Antibody Fv variants against a DUF559 domain-containing protein

Target, a DUF559 domain-containing protein: MRANRRKNTGPEITLRRALREAGLSGYRLQWKVPGRPDIAYPGRKVAIFVNGCFWHMCPRCNLPLPRSNQDYWIPKLRRNKERDSEKREALEETGWTVITVWECEIRTEIEAVVGRIAHELDGRSKEL

Starting Fv, numbered sequentially along each chain: VH: QVQLVQSGAEVKKPGASVKVSCKGSGYRFKVHSMHWVRQAPGQRLEWIGEIRIVINETKYNQKFKGRVTLTVDISASTAYMELSSLRSEDTAVYYCARLEYQLSSALDIWGQGTLVTVSS VL: DVVMTQSPLSLPVTPGEPASISCRSSQSLLYNDGNNRLNWYLQKPGQSPQLLIYGASNRASGVPDRFSGSGSGTDFTLKISRVEAEDVGVYYCMQTLHSPLTFGQGTKVEIK

Computed backbone of the complex, before any changes:
Amino acid sequence: MRANRRKNTGPEITLRRALREAGLSGYRLQWKVPGRPDIAYPGRKVAIFVNGCFWHMCPRCNLPLPRSNQDYWIPKLRRNKERDSEKREALEETGWTVITVWECEIRTEIEAVVGRIAHELDGRSKEL
Amino acid sequence: QVQLVQSGAEVKKPGASVKVSCKGSGYRFKVHSMHWVRQAPGQRLEWIGEIRIVINETKYNQKFKGRVTLTVDISASTAYMELSSLRSEDTAVYYCARLEYQLSSALDIWGQGTLVTVSS
Amino acid sequence: DVVMTQSPLSLPVTPGEPASISCRSSQSLLYNDGNNRLNWYLQKPGQSPQLLIYGASNRASGVPDRFSGSGSGTDFTLKISRVEAEDVGVYYCMQTLHSPLTFGQGTKVEIK
């Protein structure tokens, strides 16, 4: 059950559908670069991470920490945040633009998310 | 050029309906919401509603509830506003405007406006 | 509805002098991304509104640097450092954070 929810989550499916309807198809899934972004445009070096708001400590939602078992949760959430930074840095060192998209943004502001992605793609030349 | 071009002026009788078109060009039509705003003579600008084009969802100012319908034809890059049961106080210039999310959700490009006159 | 209140409503100016327009919102316009959803428009006679300032303080493309915006939360100001004849018209503030979207009453700037 847990492993099956690591890809093709509801927010990921929603975002991919919106990108296709906006004419931004041509992305790749499971592209083999540092961090294994959820969605990649390799020709333009744009990588997209779809982050769950709880697991990645979304700055917009500001969700409270669990009230119980904090000795388990606090280190785990902080390690996830560290990993997010490491993935971003690794990709940026090789010329990738990294876009973080939060599940709350997909749920409430999908047009802003798609517009932000479109803006980055329109500003980059396709690499040969 | 990024452009919104609206249909021409209309003269209507009370109780009729009007449908104003707004054709967008020079940008990715689907990734912006389209907004409608009116201005009665000598009055402030008044927001009518929006259509979120990617997901085809609308939101209306409650002042117009039941009388306004916003639609789009994506293949023609054209948005429509239909206002029914017209009254004399609906006489106004009607604008379409796109919302640009990258500019802090500003209405950055406006159509030229469509005068709708409601008189007997 | 969020009420947007502009002051003054009429502003006669002499060319070359500064002008200042206040806008107050009945609710905070600061969004969770750190930006205010407050915009300023100029509507010249017979024309559509033209975006001047977005996000309270950022000039739109092509807008001269004599225009500046400031403020956060509920209190905002548009300044014109040196008014020119082409600056006449009605200035509106607008909020886009709360539904329904709402405009100020307008400030008519004219040459005295």

All structures were computer models of the antibody with its target, and all outcomes were predicted from them rather than measured.

Design 1. Heavy-chain Arg28Asn (CDR-H1) and Tyr101Phe (CDR-H3) were introduced into the starting Fv, which could not be placed on the target reliably enough to assign contacts. The pair ranked lower. Its placement was also uncertain, leaving no structural explanation, and the starting Fv remained the parent sequence.

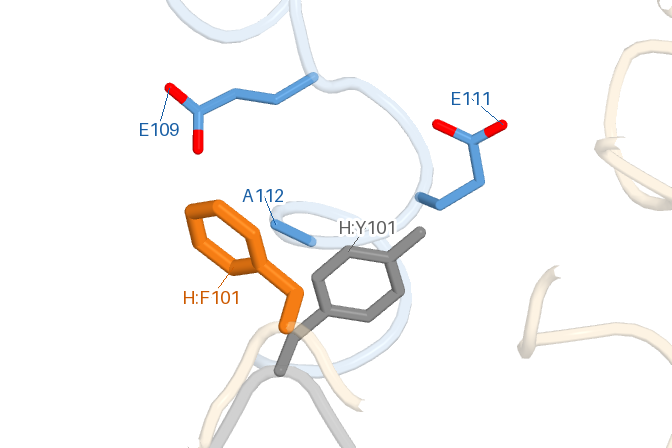
Heavy-chain Tyr101Phe near target Glu109, Glu111 and Ala112, with the old side chain gray, the new one orange and target residues blue. The close-ups each come from a single predicted structure, whose polar contacts are dashed; the text goes by what most predictions agree on, which may be fewer bonds.

Design 2. Heavy-chain Lys30Arg changed a CDR-H1 residue whose contacts were likewise undefined. It was predicted to boost binding and was carried forward. The Fv now adopted a credible pose, with Arg30 hydrogen-bonding to the backbone of target Glu21 and resting against Ala22. The guanidinium group, with its several hydrogen-bond donors, may have helped anchor the loop in this background.

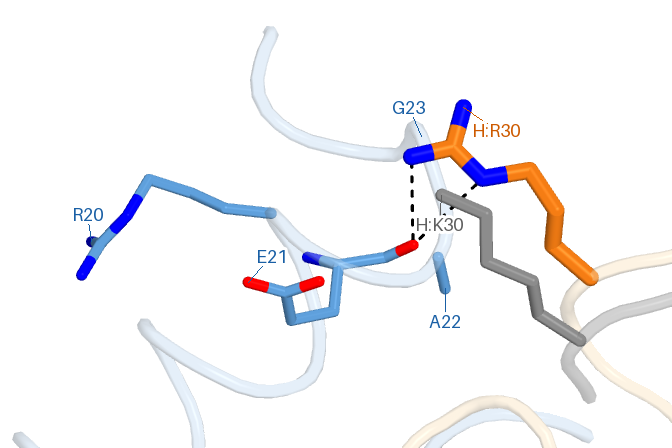
Heavy-chain Lys30Arg beside target Arg20, Glu21, Ala22 and Gly23.

Design 3. Heavy-chain Val31Asp replaced a CDR-H1 side chain that lay against target Val114. The calculation strongly disfavored it. No dependable pose remained, probably because a carboxylate is costly to strip of water and bury against a nonpolar surface.

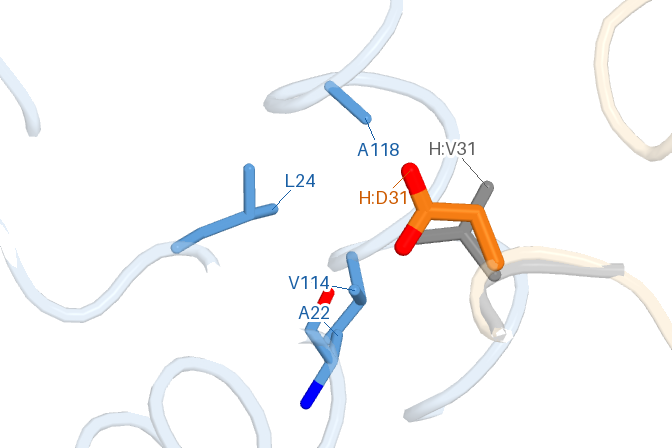
Heavy-chain Val31Asp, overlaid on the parent pose, with target Ala22, Leu24, Val114 and Ala118.

Design 4. Light-chain Asn32Asp altered a CDR-L1 residue that hydrogen-bonded to target Arg60. The design ranked far below the parent sequence, and its position on the target became uncertain. The contacts did not explain this, since aspartate might have paired with arginine, although repulsion from nearby target Glu109 was one possibility.

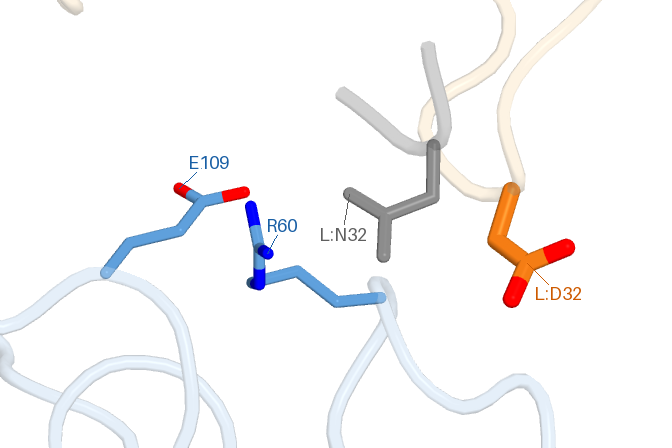
Light-chain Asn32Asp with target Arg60 and Glu109.

Design 5. Heavy-chain Arg28Tyr and Arg52Asn (CDR-H2) replaced arginines that formed salt bridges with target Asp122 and Glu111, respectively; Arg52 also lay along Glu111. Together they were predicted to destabilize the complex severely, and no new contacts could be assigned. The loss of positive charge opposite these acids was a likely cause, though neither substitution was tested alone.

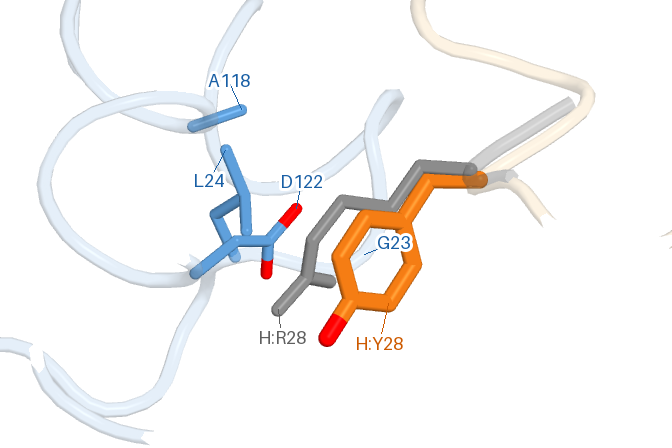
Heavy-chain Arg28Tyr, overlaid on the parent pose, with target Gly23, Leu24, Ala118 and Asp122.

Design 6. Heavy-chain Arg28Lys was combined with Tyr101Ser. In the parent sequence, the arginine paired with target Asp122 and the tyrosine covered target Glu111 and Ala112. This design was predicted to diminish binding sharply and could not be placed reliably. Because lysine preserved the charge, loss of the aromatic ring was a plausible cause, but lysine's shorter reach could also have mattered.

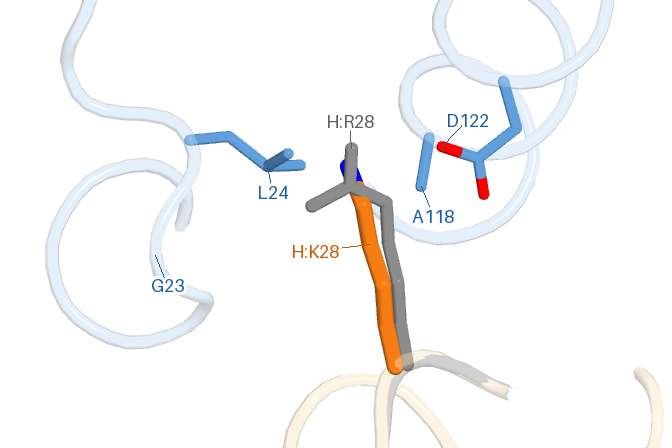
Heavy-chain Arg28Lys, superimposed on the parent pose, near target Gly23, Leu24, Ala118 and Asp122.

Design 7. Light-chain Tyr31Val exchanged a CDR-L1 tyrosine that leaned on target Glu109 and hydrogen-bonded to it. The variant ranked much lower. Its binding geometry was unresolved, presumably because valine was too short to follow the glutamate side chain and had no polar group to offer it.

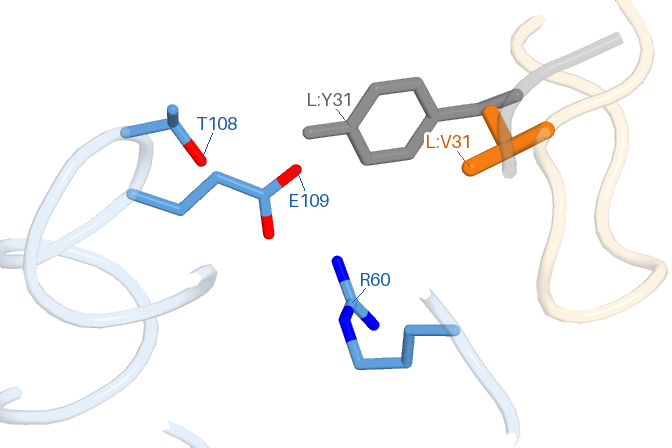
Light-chain Tyr31Val with target Arg60, Thr108 and Glu109.

Design 8. Heavy-chain Arg52Lys changed the residue that lay along target Glu111 and formed a salt bridge with it. The calculation favored this design, which became the parent sequence. Lysine kept both interactions, while heavy-chain Gln102 gained contact with target His119 and heavy-chain Ile55 lost contact with target Glu111. The benefit may therefore have come from a small resettling of the interface around the same charge pair.

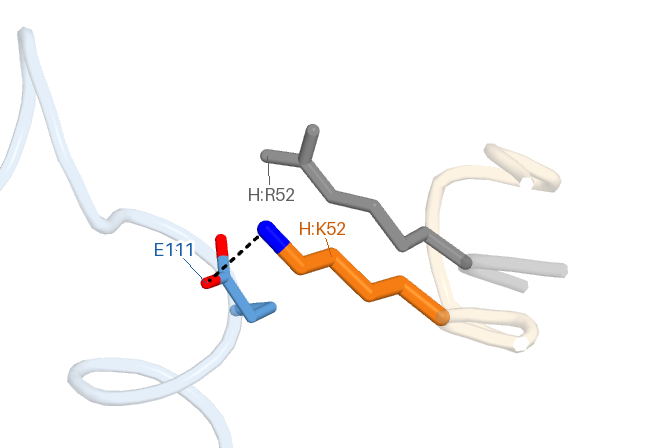
Heavy-chain Arg52Lys beside target Glu111.

Design 9. Heavy-chain Val54Leu (CDR-H2) was paired with Gln102Thr (CDR-H3). The valine only grazed target Ala18, Glu21, Ala22 and Val114, and the glutamine rested on target Arg116 and His119. The pair was predicted to stabilize the complex, and both substitutions were retained. Leu54 fitted against target Glu21, Ala22, Glu111 and Val114, whereas Thr102 kept the glutamine's partners. Target Ala22 also gained a backbone hydrogen bond from heavy-chain Arg28 and a contact with heavy-chain Val31. Fuller packing by the larger leucine seemed the likeliest reason, but its contribution was not isolated.

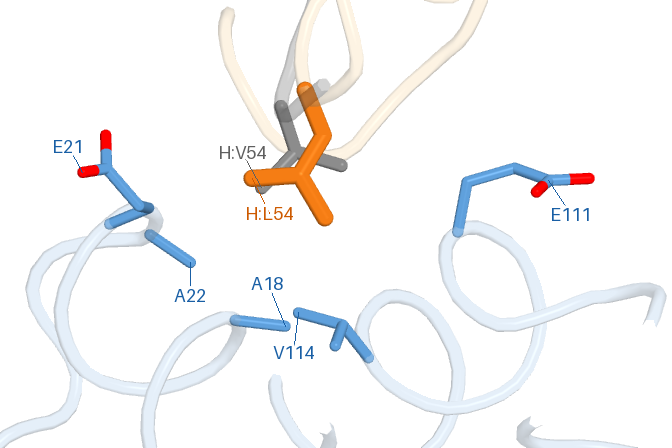
Heavy-chain Val54Leu among target Ala18, Glu21, Ala22, Glu111 and Val114.

Design 10. Heavy-chain Arg30Ser and Thr102Glu were made together. By now the arginine held target Glu21 through both a backbone hydrogen bond and a salt bridge, and the threonine touched target Arg116 and His119. The design was heavily disfavored. Glu102 kept the threonine's contacts, but Ser30 merely brushed target Ala22, and heavy-chain Arg28 lost its hydrogen bond to that residue. This suggested a loosened CDR-H1, without excluding a cost from the added glutamate.

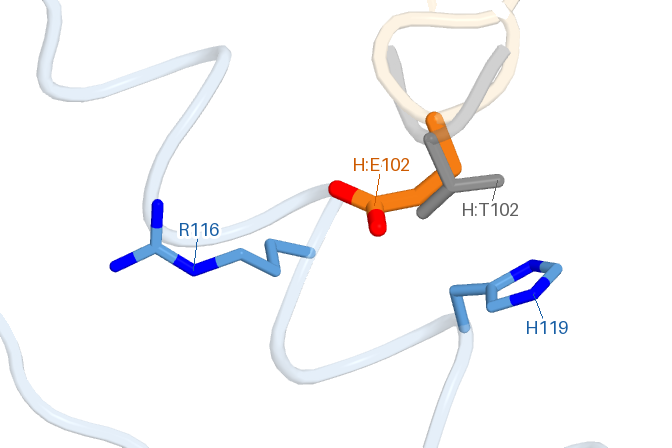
Heavy-chain Thr102Glu with target Arg116 and His119.

Design 11. Light-chain Tyr31Lys replaced the tyrosine that packed against and hydrogen-bonded to target Glu109. It ranked about level with the parent sequence and was not adopted. Lysine formed a salt bridge with the same glutamate, apparently compensating for the lost ring and hydroxyl as valine could not.

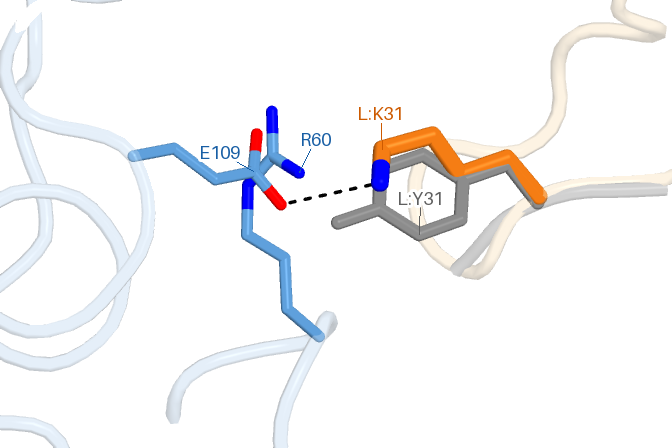
Light-chain Tyr31Lys near target Arg60 and Glu109.

Design 12. Heavy-chain Arg30Lys restored the starting residue where arginine engaged the backbone and carboxylate of target Glu21. Predicted binding was essentially unchanged, and arginine was kept. Lysine reproduced the hydrogen bond and salt bridge and also lay against the glutamate. The advantage of arginine in design 2 thus appeared to depend on the surrounding sequence.

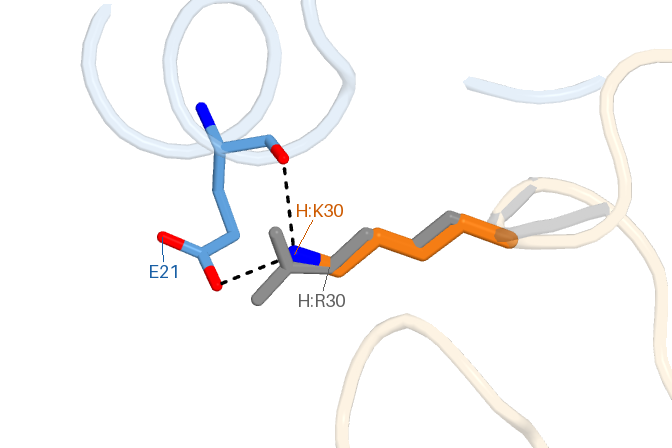
Heavy-chain Arg30Lys beside target Glu21.

Design 13. Heavy-chain Val31Leu accompanied Tyr101Phe. The valine now sat against target Ala22 and Ala118, and the tyrosine against target Glu111 and Ala112. The combination was predicted to diminish binding greatly and gave no trustworthy pose. Leucine may have crowded a small site, or the tyrosine hydroxyl may have mattered; as in design 1, the effect of phenylalanine could not be separated.

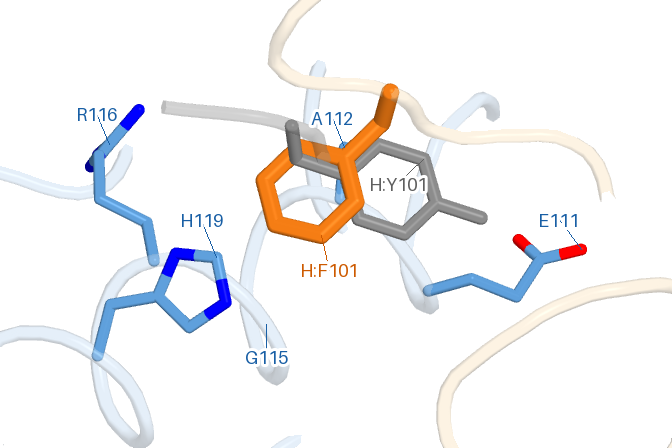
Heavy-chain Tyr101Phe with target Glu111, Ala112, Gly115, Arg116 and His119.

Design 14. Heavy-chain Leu54Asn was combined with light-chain Asn32Asp. The leucine contacted target Glu21, Ala22, Glu111 and Val114, while the light-chain asparagine touched and hydrogen-bonded to target Arg60. The design ranked far lower, with no well-defined interface. Light-chain Asn32Asp alone had done as much in design 4, so any further cost of a polar residue at heavy-chain position 54 remained unknown.

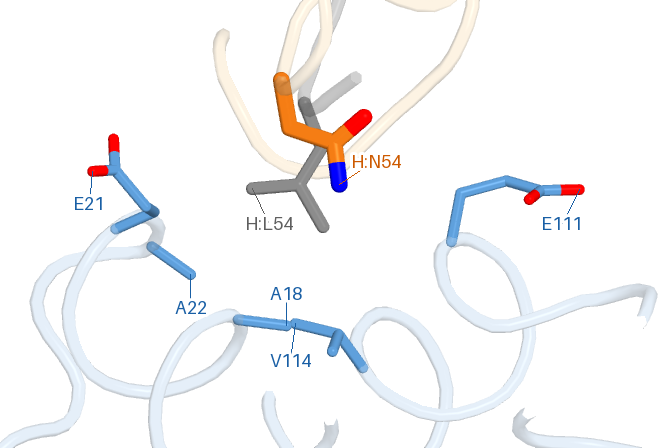
Heavy-chain Leu54Asn, overlaid on the parent pose, among target Ala18, Glu21, Ala22, Glu111 and Val114.

Design 15. Heavy-chain Arg28Ile was made with Thr102Leu. The arginine reached target Asp122, Leu24 and the Ala22 backbone, and the threonine met target Arg116 and His119. The substitutions were predicted to destabilize the complex markedly, and the Fv's orientation became uncertain. Isoleucine could supply neither of arginine's polar interactions, a likely cost, although leucine may also have fitted poorly.

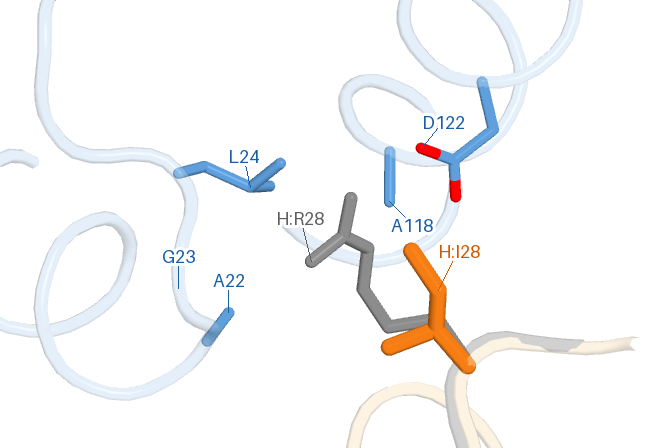
Heavy-chain Arg28Ile, superimposed on the parent pose, with target Ala22, Leu24, Ala118 and Asp122.

Design 16. Heavy-chain Arg28Trp alone replaced the same arginine, with its contacts to target Ala22, Leu24 and Asp122. It was disfavored by the calculation. Tryptophan still rested on Leu24 but made neither the salt bridge nor the backbone hydrogen bond, suggesting that nonpolar contact could not fully replace them.

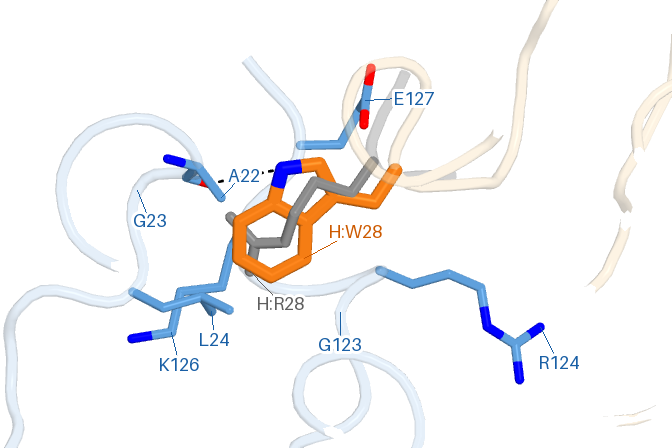
Heavy-chain Arg28Trp near target Ala22, Gly23, Leu24, Gly123 and Arg124.

Design 9 was the best overall. It carried heavy-chain Lys30Arg, Arg52Lys, Val54Leu and Gln102Thr, ranked far above the starting Fv and had a confidently modeled interface.

Final sequence: VH: QVQLVQSGAEVKKPGASVKVSCKGSGYRFRVHSMHWVRQAPGQRLEWIGEIKILINETKYNQKFKGRVTLTVDISASTAYMELSSLRSEDTAVYYCARLEYTLSSALDIWGQGTLVTVSS VL: DVVMTQSPLSLPVTPGEPASISCRSSQSLLYNDGNNRLNWYLQKPGQSPQLLIYGASNRASGVPDRFSGSGSGTDFTLKISRVEAEDVGVYYCMQTLHSPLTFGQGTKVEIK

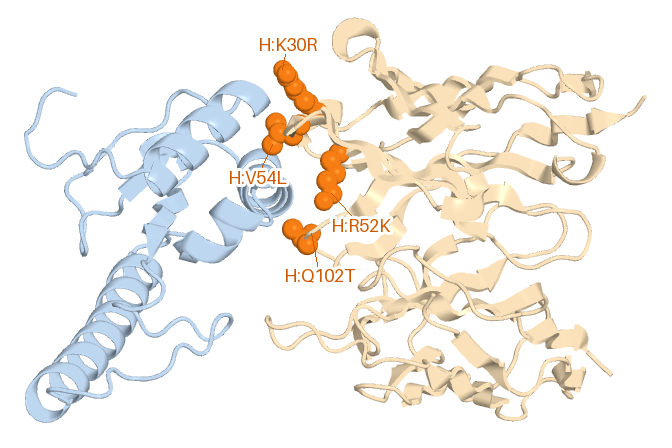
The final complex, with the target pale blue, the Fv pale orange and side chains differing from the start as orange spheres.

Overall, the predictions favored basic side chains opposite the acids on the target's helices: heavy-chain Arg28 at target Asp122, arginine or lysine at heavy-chain position 30 at target Glu21, and heavy-chain Lys52, in preference to arginine, at target Glu111. Between these charge pairs they favored aliphatic packing, with heavy-chain Val31 and Leu54 covering the patch formed by target Ala22, Val114 and Ala118. Heavy-chain Tyr101 lay over target Glu111 and Ala112, and heavy-chain Thr102 over target Arg116 and His119, although positions 54, 101 and 102 were never varied alone. In the light chain, the preference was for tyrosine or lysine at position 31 to engage target Glu109, and for neutral Asn32 beside target Arg60.

The predictions argued against aspartate at heavy-chain position 31 or light-chain position 32, valine at light-chain position 31, and trading the polar contacts of heavy-chain Arg28 for hydrophobic bulk. Serine at heavy-chain position 30, leucine at heavy-chain position 31 and replacements of heavy-chain Tyr101 were also disfavored, but only on the evidence of paired substitutions.